# Side-chain replacements in a minibinder against glycine cleavage system H protein

The starting design is a 63-residue minibinder that lays two helices against the glycine cleavage system H protein of Gloeobacter violaceus. All structures and binding outcomes here are computed, not measured.

Target sequence: MALEYPEELKYLDSHEYLRVEGDTVVVGVTSYAVDQLGDIVFVSLPEEGDRINRGDSFGSIESVKAVEELYAPLSGTVLSVNTVAVEDPALIGSDPYGDGWLIKVRLADPADELGETMTAEEYRERVEG

Starting binder sequence: EVEDTVEALKNHLRVVVKEIRRLAARGDAPADMRRIAELEGIKRPALILLAEALAQRREEEAQ

Predicted structure:
Amino acid sequence: MALEYPEELKYLDSHEYLRVEGDTVVVGVTSYAVDQLGDIVFVSLPEEGDRINRGDSFGSIESVKAVEELYAPLSGTVLSVNTVAVEDPALIGSDPYGDGWLIKVRLADPADELGETMTAEEYRERVEG
Amino acid sequence: EVEDTVEALKNHLRVVVKEIRRLAARGDAPADMRRIAELEGIKRPALILLAEALAQRREEEAQ
């Protein structure tokens, strides 16, 4: 079964996806990252109100076998954290593009903060190609 | 109780991971890198125990 990469999302080399909703961006990890991690046991995320800076690590996803370091795709302020996923990290693996989102970030300037991202096709070629 | 174990391990991991990240943000001084390595050695067994506790909780909930 091929992994899915929804066409409406933007993707990063570090395996985060972005869903852009006005001046808010929802950040999660791709089905590829989930496949590489296996069973997810613990996730470390920032808190609401925290500032994140593009290129810096904002958290990690931990399995018994691997760690996925999470990198900020943009600078902004954390609006919300998915506490359901923090309490039940398996949700990230089972529904990465839906209920398994990680953080929502408010952009200071949406047009300028979405730098280099990939389409689903470009990302698929990068990780499967 | 398995529920208490899950919560204790989550709280333990939260503290350990927060400290690893704090030290990593300070740079790469040799003492900080050694301390990070020690904390990683604590983190890994705690993750294994948490994975086991979560599996046990799921099994008990199915009864």

On the binder's first helix, L13 and V17 rest against target F42, while K10 and R21 form salt bridges with target E87 and E69, respectively. On the second, L50, A51 and L54 cover target V41, K43 and L47 meet target E62, and I48 touches target V64.

Each mutant is built from and compared with the reference, meaning the best design so far.

## K to Y at position 10 and V to L at position 17

Binder K10 engages both the charge and the backbone of target E87, and binder V17 touches target F42. Is binding impaired by tyrosine and leucine here?

Result: Yes, predicted binding is severely impaired. No reliable bound arrangement emerges, so the new contacts are unknown. The added bulk may prevent the helix from settling, but neither replacement can be blamed alone.

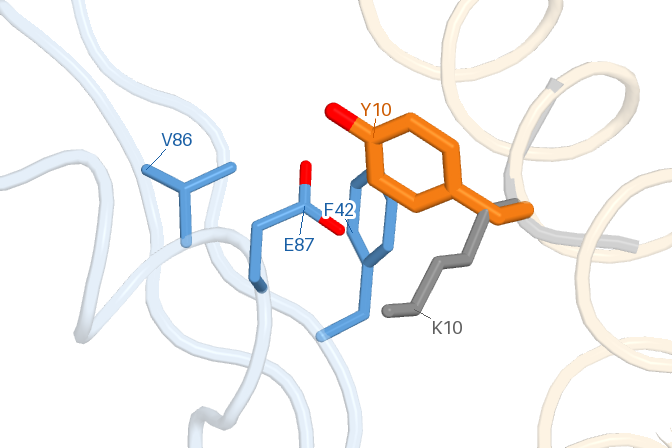
K to Y at position 10, overlaid on the earlier design's pose, with the old side chain gray, the new one orange and target F42, V86 and E87 blue. Dashes in these pictures mark polar contacts in a single prediction; only those that persist from model to model count as bonds in the text.

## R to Y at position 21

Binder R21 hydrogen-bonds to target S57, lies against G59 and pairs with E69. What is the expected binding outcome with tyrosine?

Result: Probably diminished binding. Y21 trades those partners for contact and a hydrogen bond with target S60. A neutral ring likely cannot stand in for arginine's charge and multiple hydrogen-bond donors.

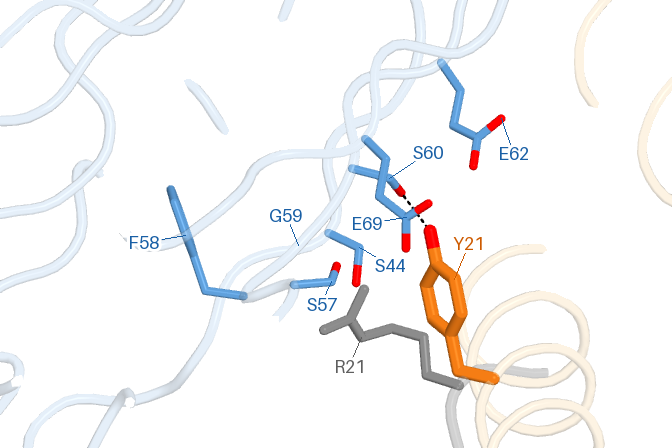
R to Y at position 21, with target S57, G59, S60 and E69.

## K to Q at position 10 and V to I at position 17

Binder K10 pairs with target E87, and binder V17 rests on target F42. Where does this mutant land relative to the reference?

Result: Above it in predicted binding, so both replacements are carried forward. Q10 loses the salt bridge but keeps the hydrogen bond to the target's E87 backbone, and I17 reaches target E62 as well as F42. Binder E7 also no longer sits near the like charge of E87. Added packing or reduced repulsion could explain the gain.

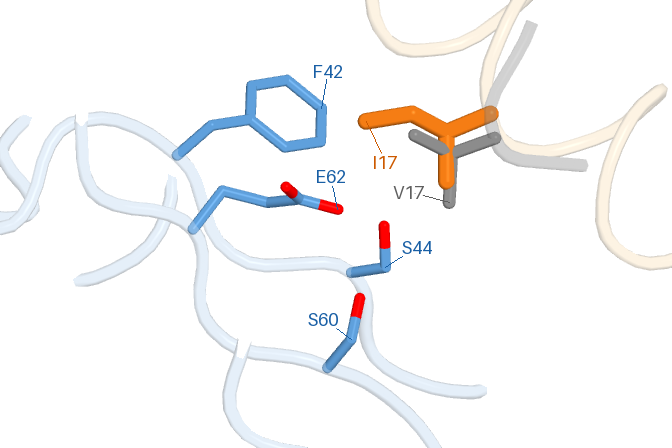
V to I at position 17, with target F42, S44, S60 and E62.

## Q to M at position 10

Binder Q10 hydrogen-bonds to the backbone of target E87. Does methionine compromise binding?

Result: No, predicted binding is about the same, and the reference keeps Q10. M10 nestles against target F42, E87 and P89, and this packing plausibly makes up for the missing hydrogen bond.

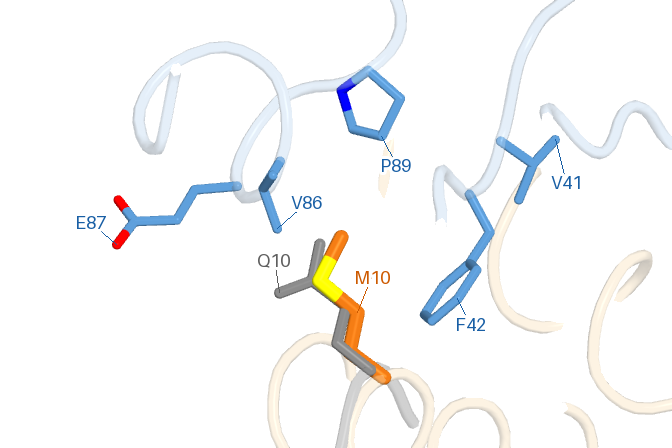
Q to M at position 10, with target F42, E87 and P89.

## Q to N at position 10 and A to W at position 51

Binder Q10 reaches the target's E87 backbone, while the small binder A51 sits on target V41. Does the binder bind better with asparagine and tryptophan?

Result: No, it is predicted to bind worse. N10 only grazes target F42, apparently too short to reach E87. W51 hydrogen-bonds to target D39 and lies against D39, V41 and V64. Either these contacts fail to offset the lost bond, or the large ring carries its own cost.

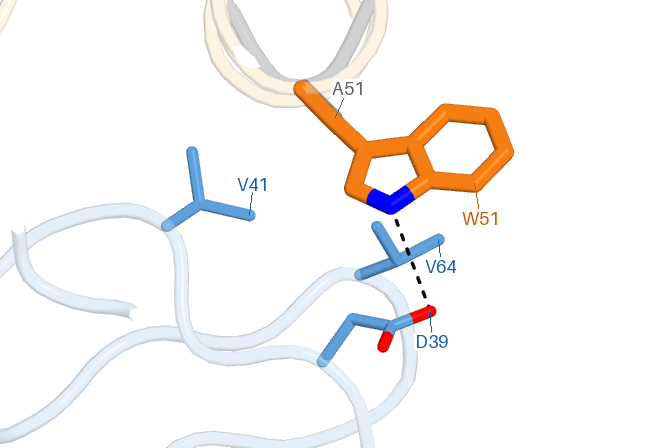
A to W at position 51, with target D39, V41 and V64.

## Q to L at position 10

The amide of binder Q10 bonds to the target's E87 backbone. Is leucine a gain, a loss or neutral for binding?

Result: A large predicted loss. L10 touches only target F42. Since methionine is tolerated, the missing hydrogen bond is unlikely to be the whole reason. Shorter, branched leucine probably lacks the reach and flexibility to compensate near E87.

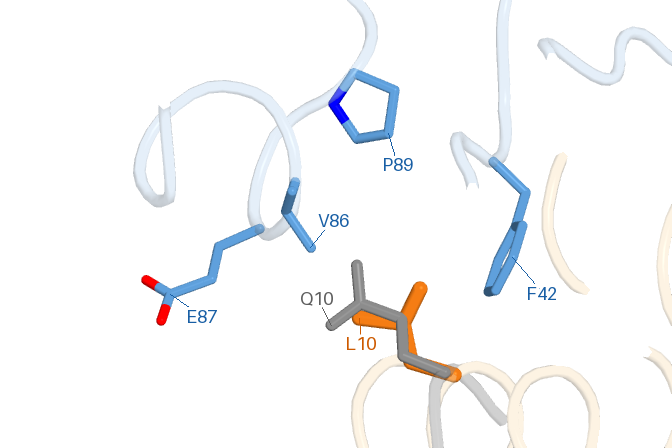
Q to L at position 10, with target F42, V86, E87 and P89.

## R to G at position 44 and R to K at position 57

In the reference, binder R44 hydrogen-bonds to the target's V64 backbone. Binder R57 bonds to the target's E87 backbone and pairs with D88. Is binding impaired by these replacements?

Result: Yes, modelled binding is impaired. G44 has no lasting contact, and K57 merely brushes target E87. Losing either arginine's bonds could be responsible, and glycine may also loosen the helix.

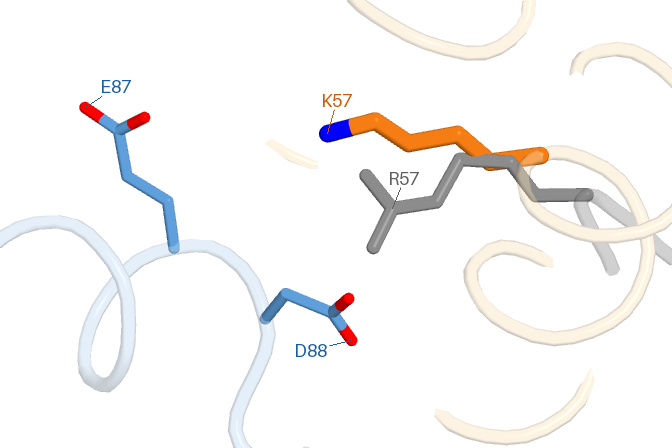
R to K at position 57, with target E87 and D88.

## L to M at position 13 and R to Y at position 57

Binder L13 leans on target F42, and binder R57 holds target E87 and D88. What binding outcome is expected from methionine and tyrosine?

Result: Probably diminished binding. M13 still touches F42, whereas Y57 finds no stable partner. The lost arginine contacts are the likelier cause, though the replacements are not tested separately.

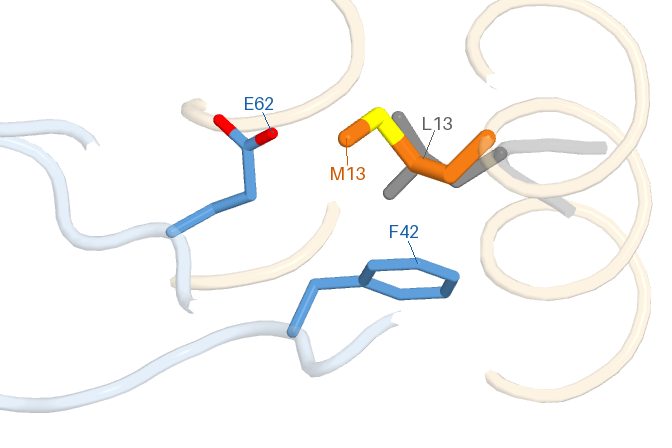
L to M at position 13, with target F42 and E62.

## I to R at position 17 and L to R at position 54

Binder I17 contacts target F42 and E62, and binder L54 covers target V41. Where does the double arginine mutant land relative to the reference?

Result: Far below it in predicted binding. The binder cannot be placed on the target with confidence. A likely reason is that burying charges against V41 and F42 strips away their water with little in return.

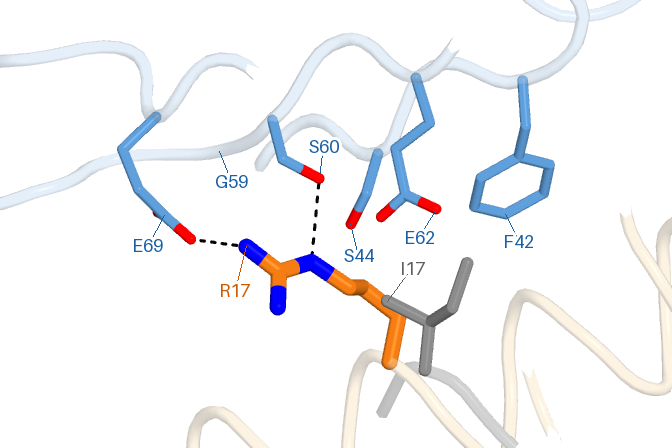
I to R at position 17, with target F42, S44, E62 and E69.

## E to R at position 61

Binder E61, near the end of the second helix, has no persistent target contact. Does reversing its charge compromise binding?

Result: It does not; predicted binding strengthens, and this mutant becomes the reference. R61 forms a salt bridge with target E87, as does binder R57. Attraction to this acidic patch seems to outweigh the new proximity of binder E3 to E87.

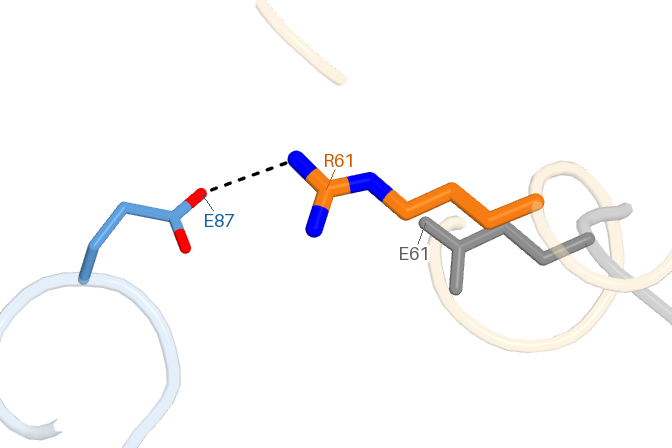
E to R at position 61, with target E87.

## I to V at position 17 and L to I at position 47

Binder I17 touches target F42 and E62, while binder L47 touches target V41 and E62. Does the binder bind better with valine and isoleucine?

Result: Yes, it is predicted to bind better, and both replacements enter the reference. V17, the starting residue, touches only F42, while I47 adds F42 to the contacts leucine made. Binder R21 gains a hydrogen bond to the target's S57 backbone. The pair may fit around F42 more comfortably, though neither earns the credit alone.

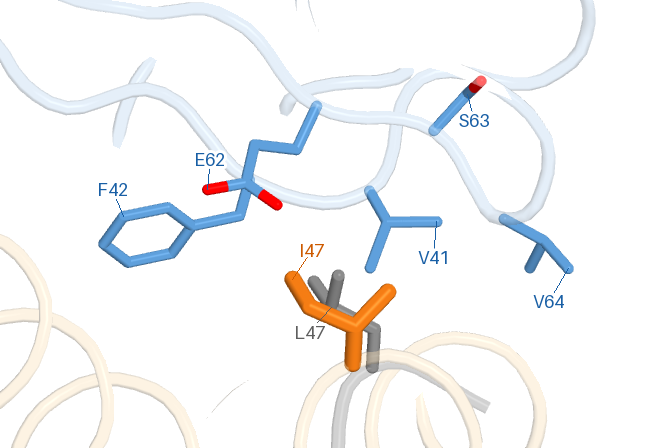
L to I at position 47, with target V41, F42 and E62.

## V to L at position 17 and K to F at position 18

Binder V17 rests on target F42, and binder K18 forms a salt bridge with target E47. Is this mutant a gain, a loss or neutral?

Result: A predicted loss. L17 still meets F42, but F18 makes no lasting contact. Binder R21 loses its bonds to target S57, and binder I47 leaves F42. Both the missing salt bridge and a shifted fit may contribute.

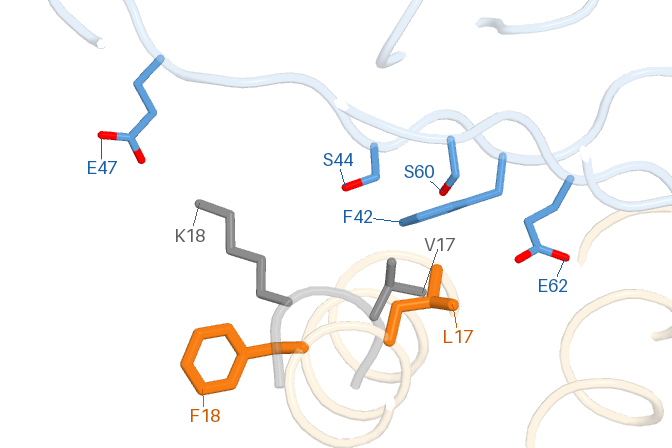
V to L at position 17 and K to F at position 18, with target F42, S44 and E47.

## V to Y at position 17

The compact binder V17 touches only target F42. Is binding impaired by tyrosine?

Result: Yes, computed binding is impaired. Y17 lies against target F42 and S44 and hydrogen-bonds to E62, but binder R21 loses its packing and backbone bond with target G59. The ring seems to win its contacts at the expense of more valuable ones.

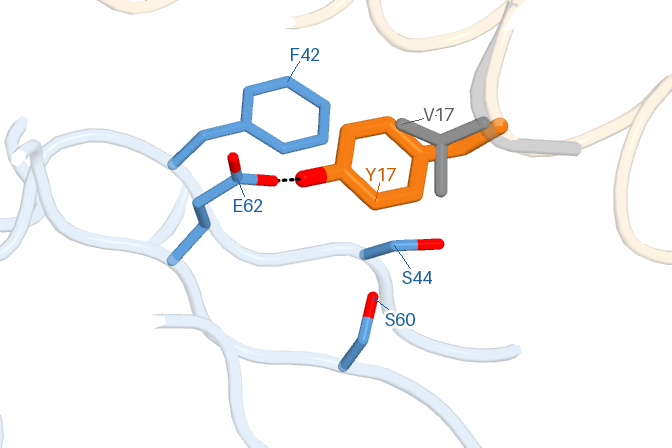
V to Y at position 17, with target F42, S44, S60 and E62.

## R to M at position 58

Binder R58 has no regular partner on the target. What is the expected binding outcome with methionine?

Result: Probably diminished binding. M58 has no partner either, so the contacts do not explain this. Weaker long-range attraction to the acidic target is one possibility.

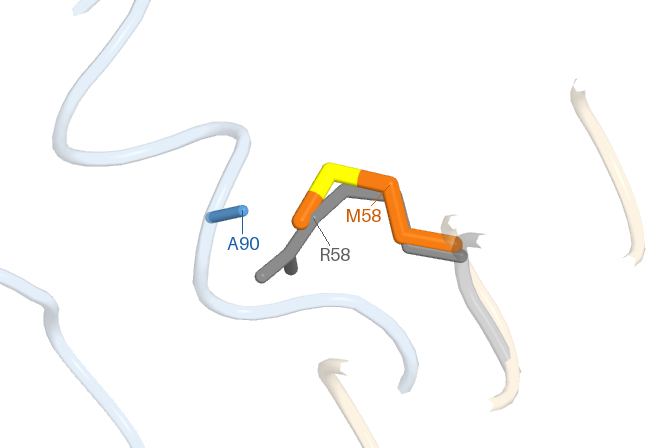
R to M at position 58, with target A90.

## V to A at position 17 and I to A at position 47

Binder V17 and I47 share target F42, and I47 also touches target V41 and E62. Where does the double alanine mutant land relative to the reference?

Result: Far below it in predicted binding. A17 still touches F42, but A47 retains only E62. Binder R21 exchanges its hydrogen bonds to target S57 and G59 for bonding to S44. The alanines probably leave the hydrophobic center underfilled.

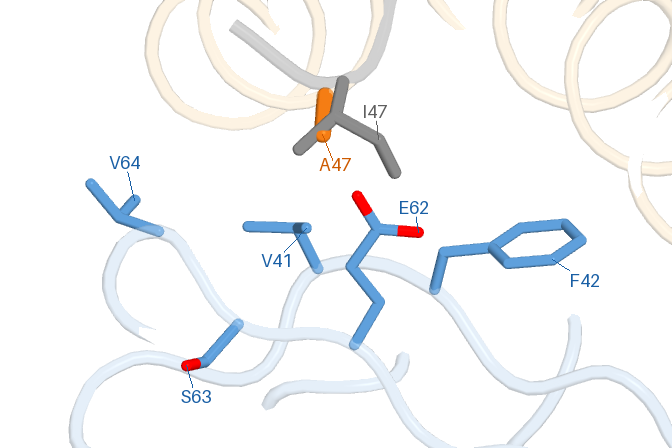
I to A at position 47, with target V41, F42 and E62.

## R to A at position 44 and R to K at position 57

Binder R44 and R57 bond to the target backbone at V64 and E87, respectively, and R57 pairs with target D88. Do alanine and lysine compromise binding?

Result: Yes, predicted binding is badly compromised. Neither new residue keeps a stable contact. Alanine suits helices and lysine preserves a charge, which points to the loss of specific bonds from one or both arginines.

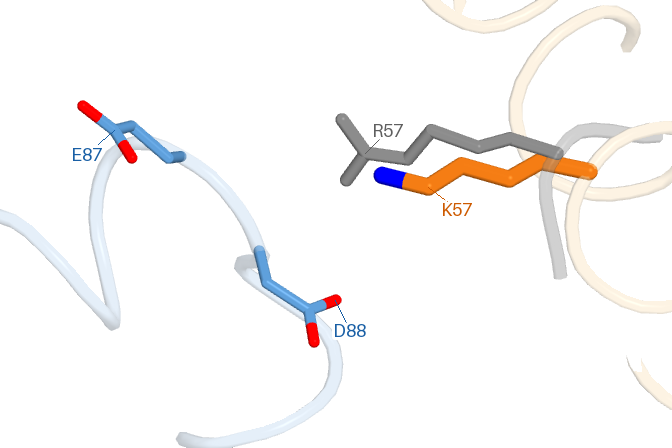
R to K at position 57, with target E87 and D88.

## L to R at position 13

Binder L13 lies against target F42. Does the binder bind better with arginine?

Result: No, it is expected to bind worse. R13 keeps the F42 contact and adds a salt bridge with target E62. However, binder K43 and I47 lose their packing against E62, and I47 also leaves F42. The new charge pair apparently costs more in neighboring contacts than it returns.

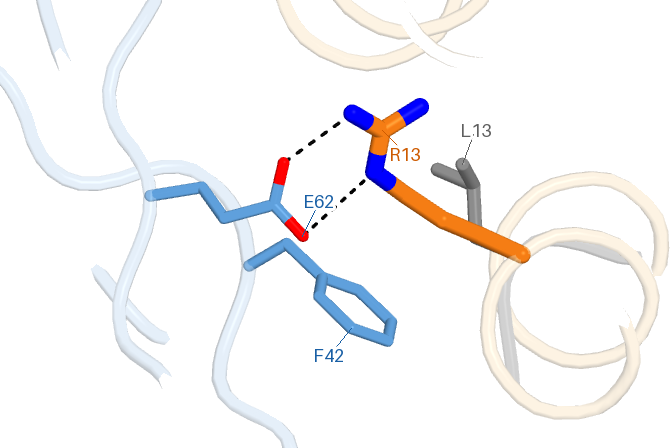
L to R at position 13, with target F42 and E62.

## A to I at position 51 and R to Q at position 58

Binder A51 sits on target V41, while binder R58 has no consistent contact. Is this mutant a gain, a loss or neutral?

Result: A large predicted loss. I51 touches target V41 and V64, and Q58 remains unpartnered. Binder K43 and I47 lose their packing against target E62 and V41, respectively, and binder R44 loses its bond to V64. Isoleucine may wedge the helix away, and removing the charge at position 58 may add to the cost.

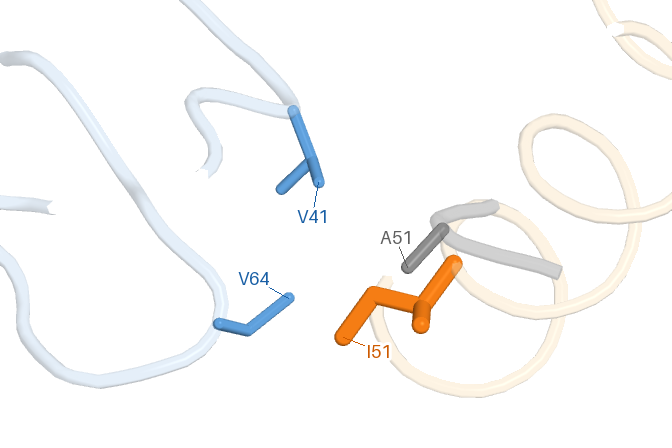
A to I at position 51, with target V41 and V64.

## What this target wants from a binder

The best design overall carries K to Q at position 10, L to I at position 47 and E to R at position 61, with valine restored at position 17. It is predicted to bind far better than the start, and its interface is modelled with confidence.

Final binder sequence: EVEDTVEALQNHLRVVVKEIRRLAARGDAPADMRRIAELEGIKRPAIILLAEALAQRREERAQ

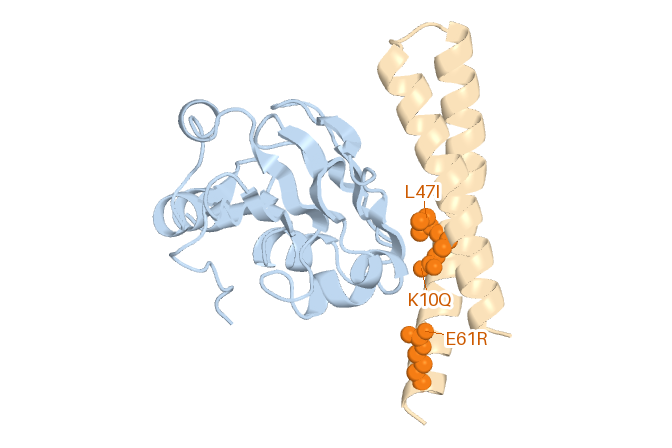
The whole final complex, with the target pale blue, the binder pale orange and side chains that differ from the start as orange spheres.

The predictions favor a snug aliphatic cover over target V41 and F42, supplied by binder L13, V17, I47, L50 and L54, with a small alanine at position 51. Position 10 is best served by a long, flexible side chain that reaches target E87, such as glutamine or methionine.

Around that center, they favor positive side chains. Binder K18, R21, K43 and R57 pair with target E47, E69, E62 and D88, respectively, and the arginines at positions 21, 44 and 57 hydrogen-bond to the target backbone. Arginine is also preferred at positions 58 and 61, although neither holds a steady contact in the final model.

The predictions disfavor leucine at position 10, arginine in the hydrophobic center, and mutants that put bulky residues at position 17 or 51, shrink positions 17 and 47 together, or remove the surrounding arginines. They also argue against adding a contact that displaces those its neighbors already make.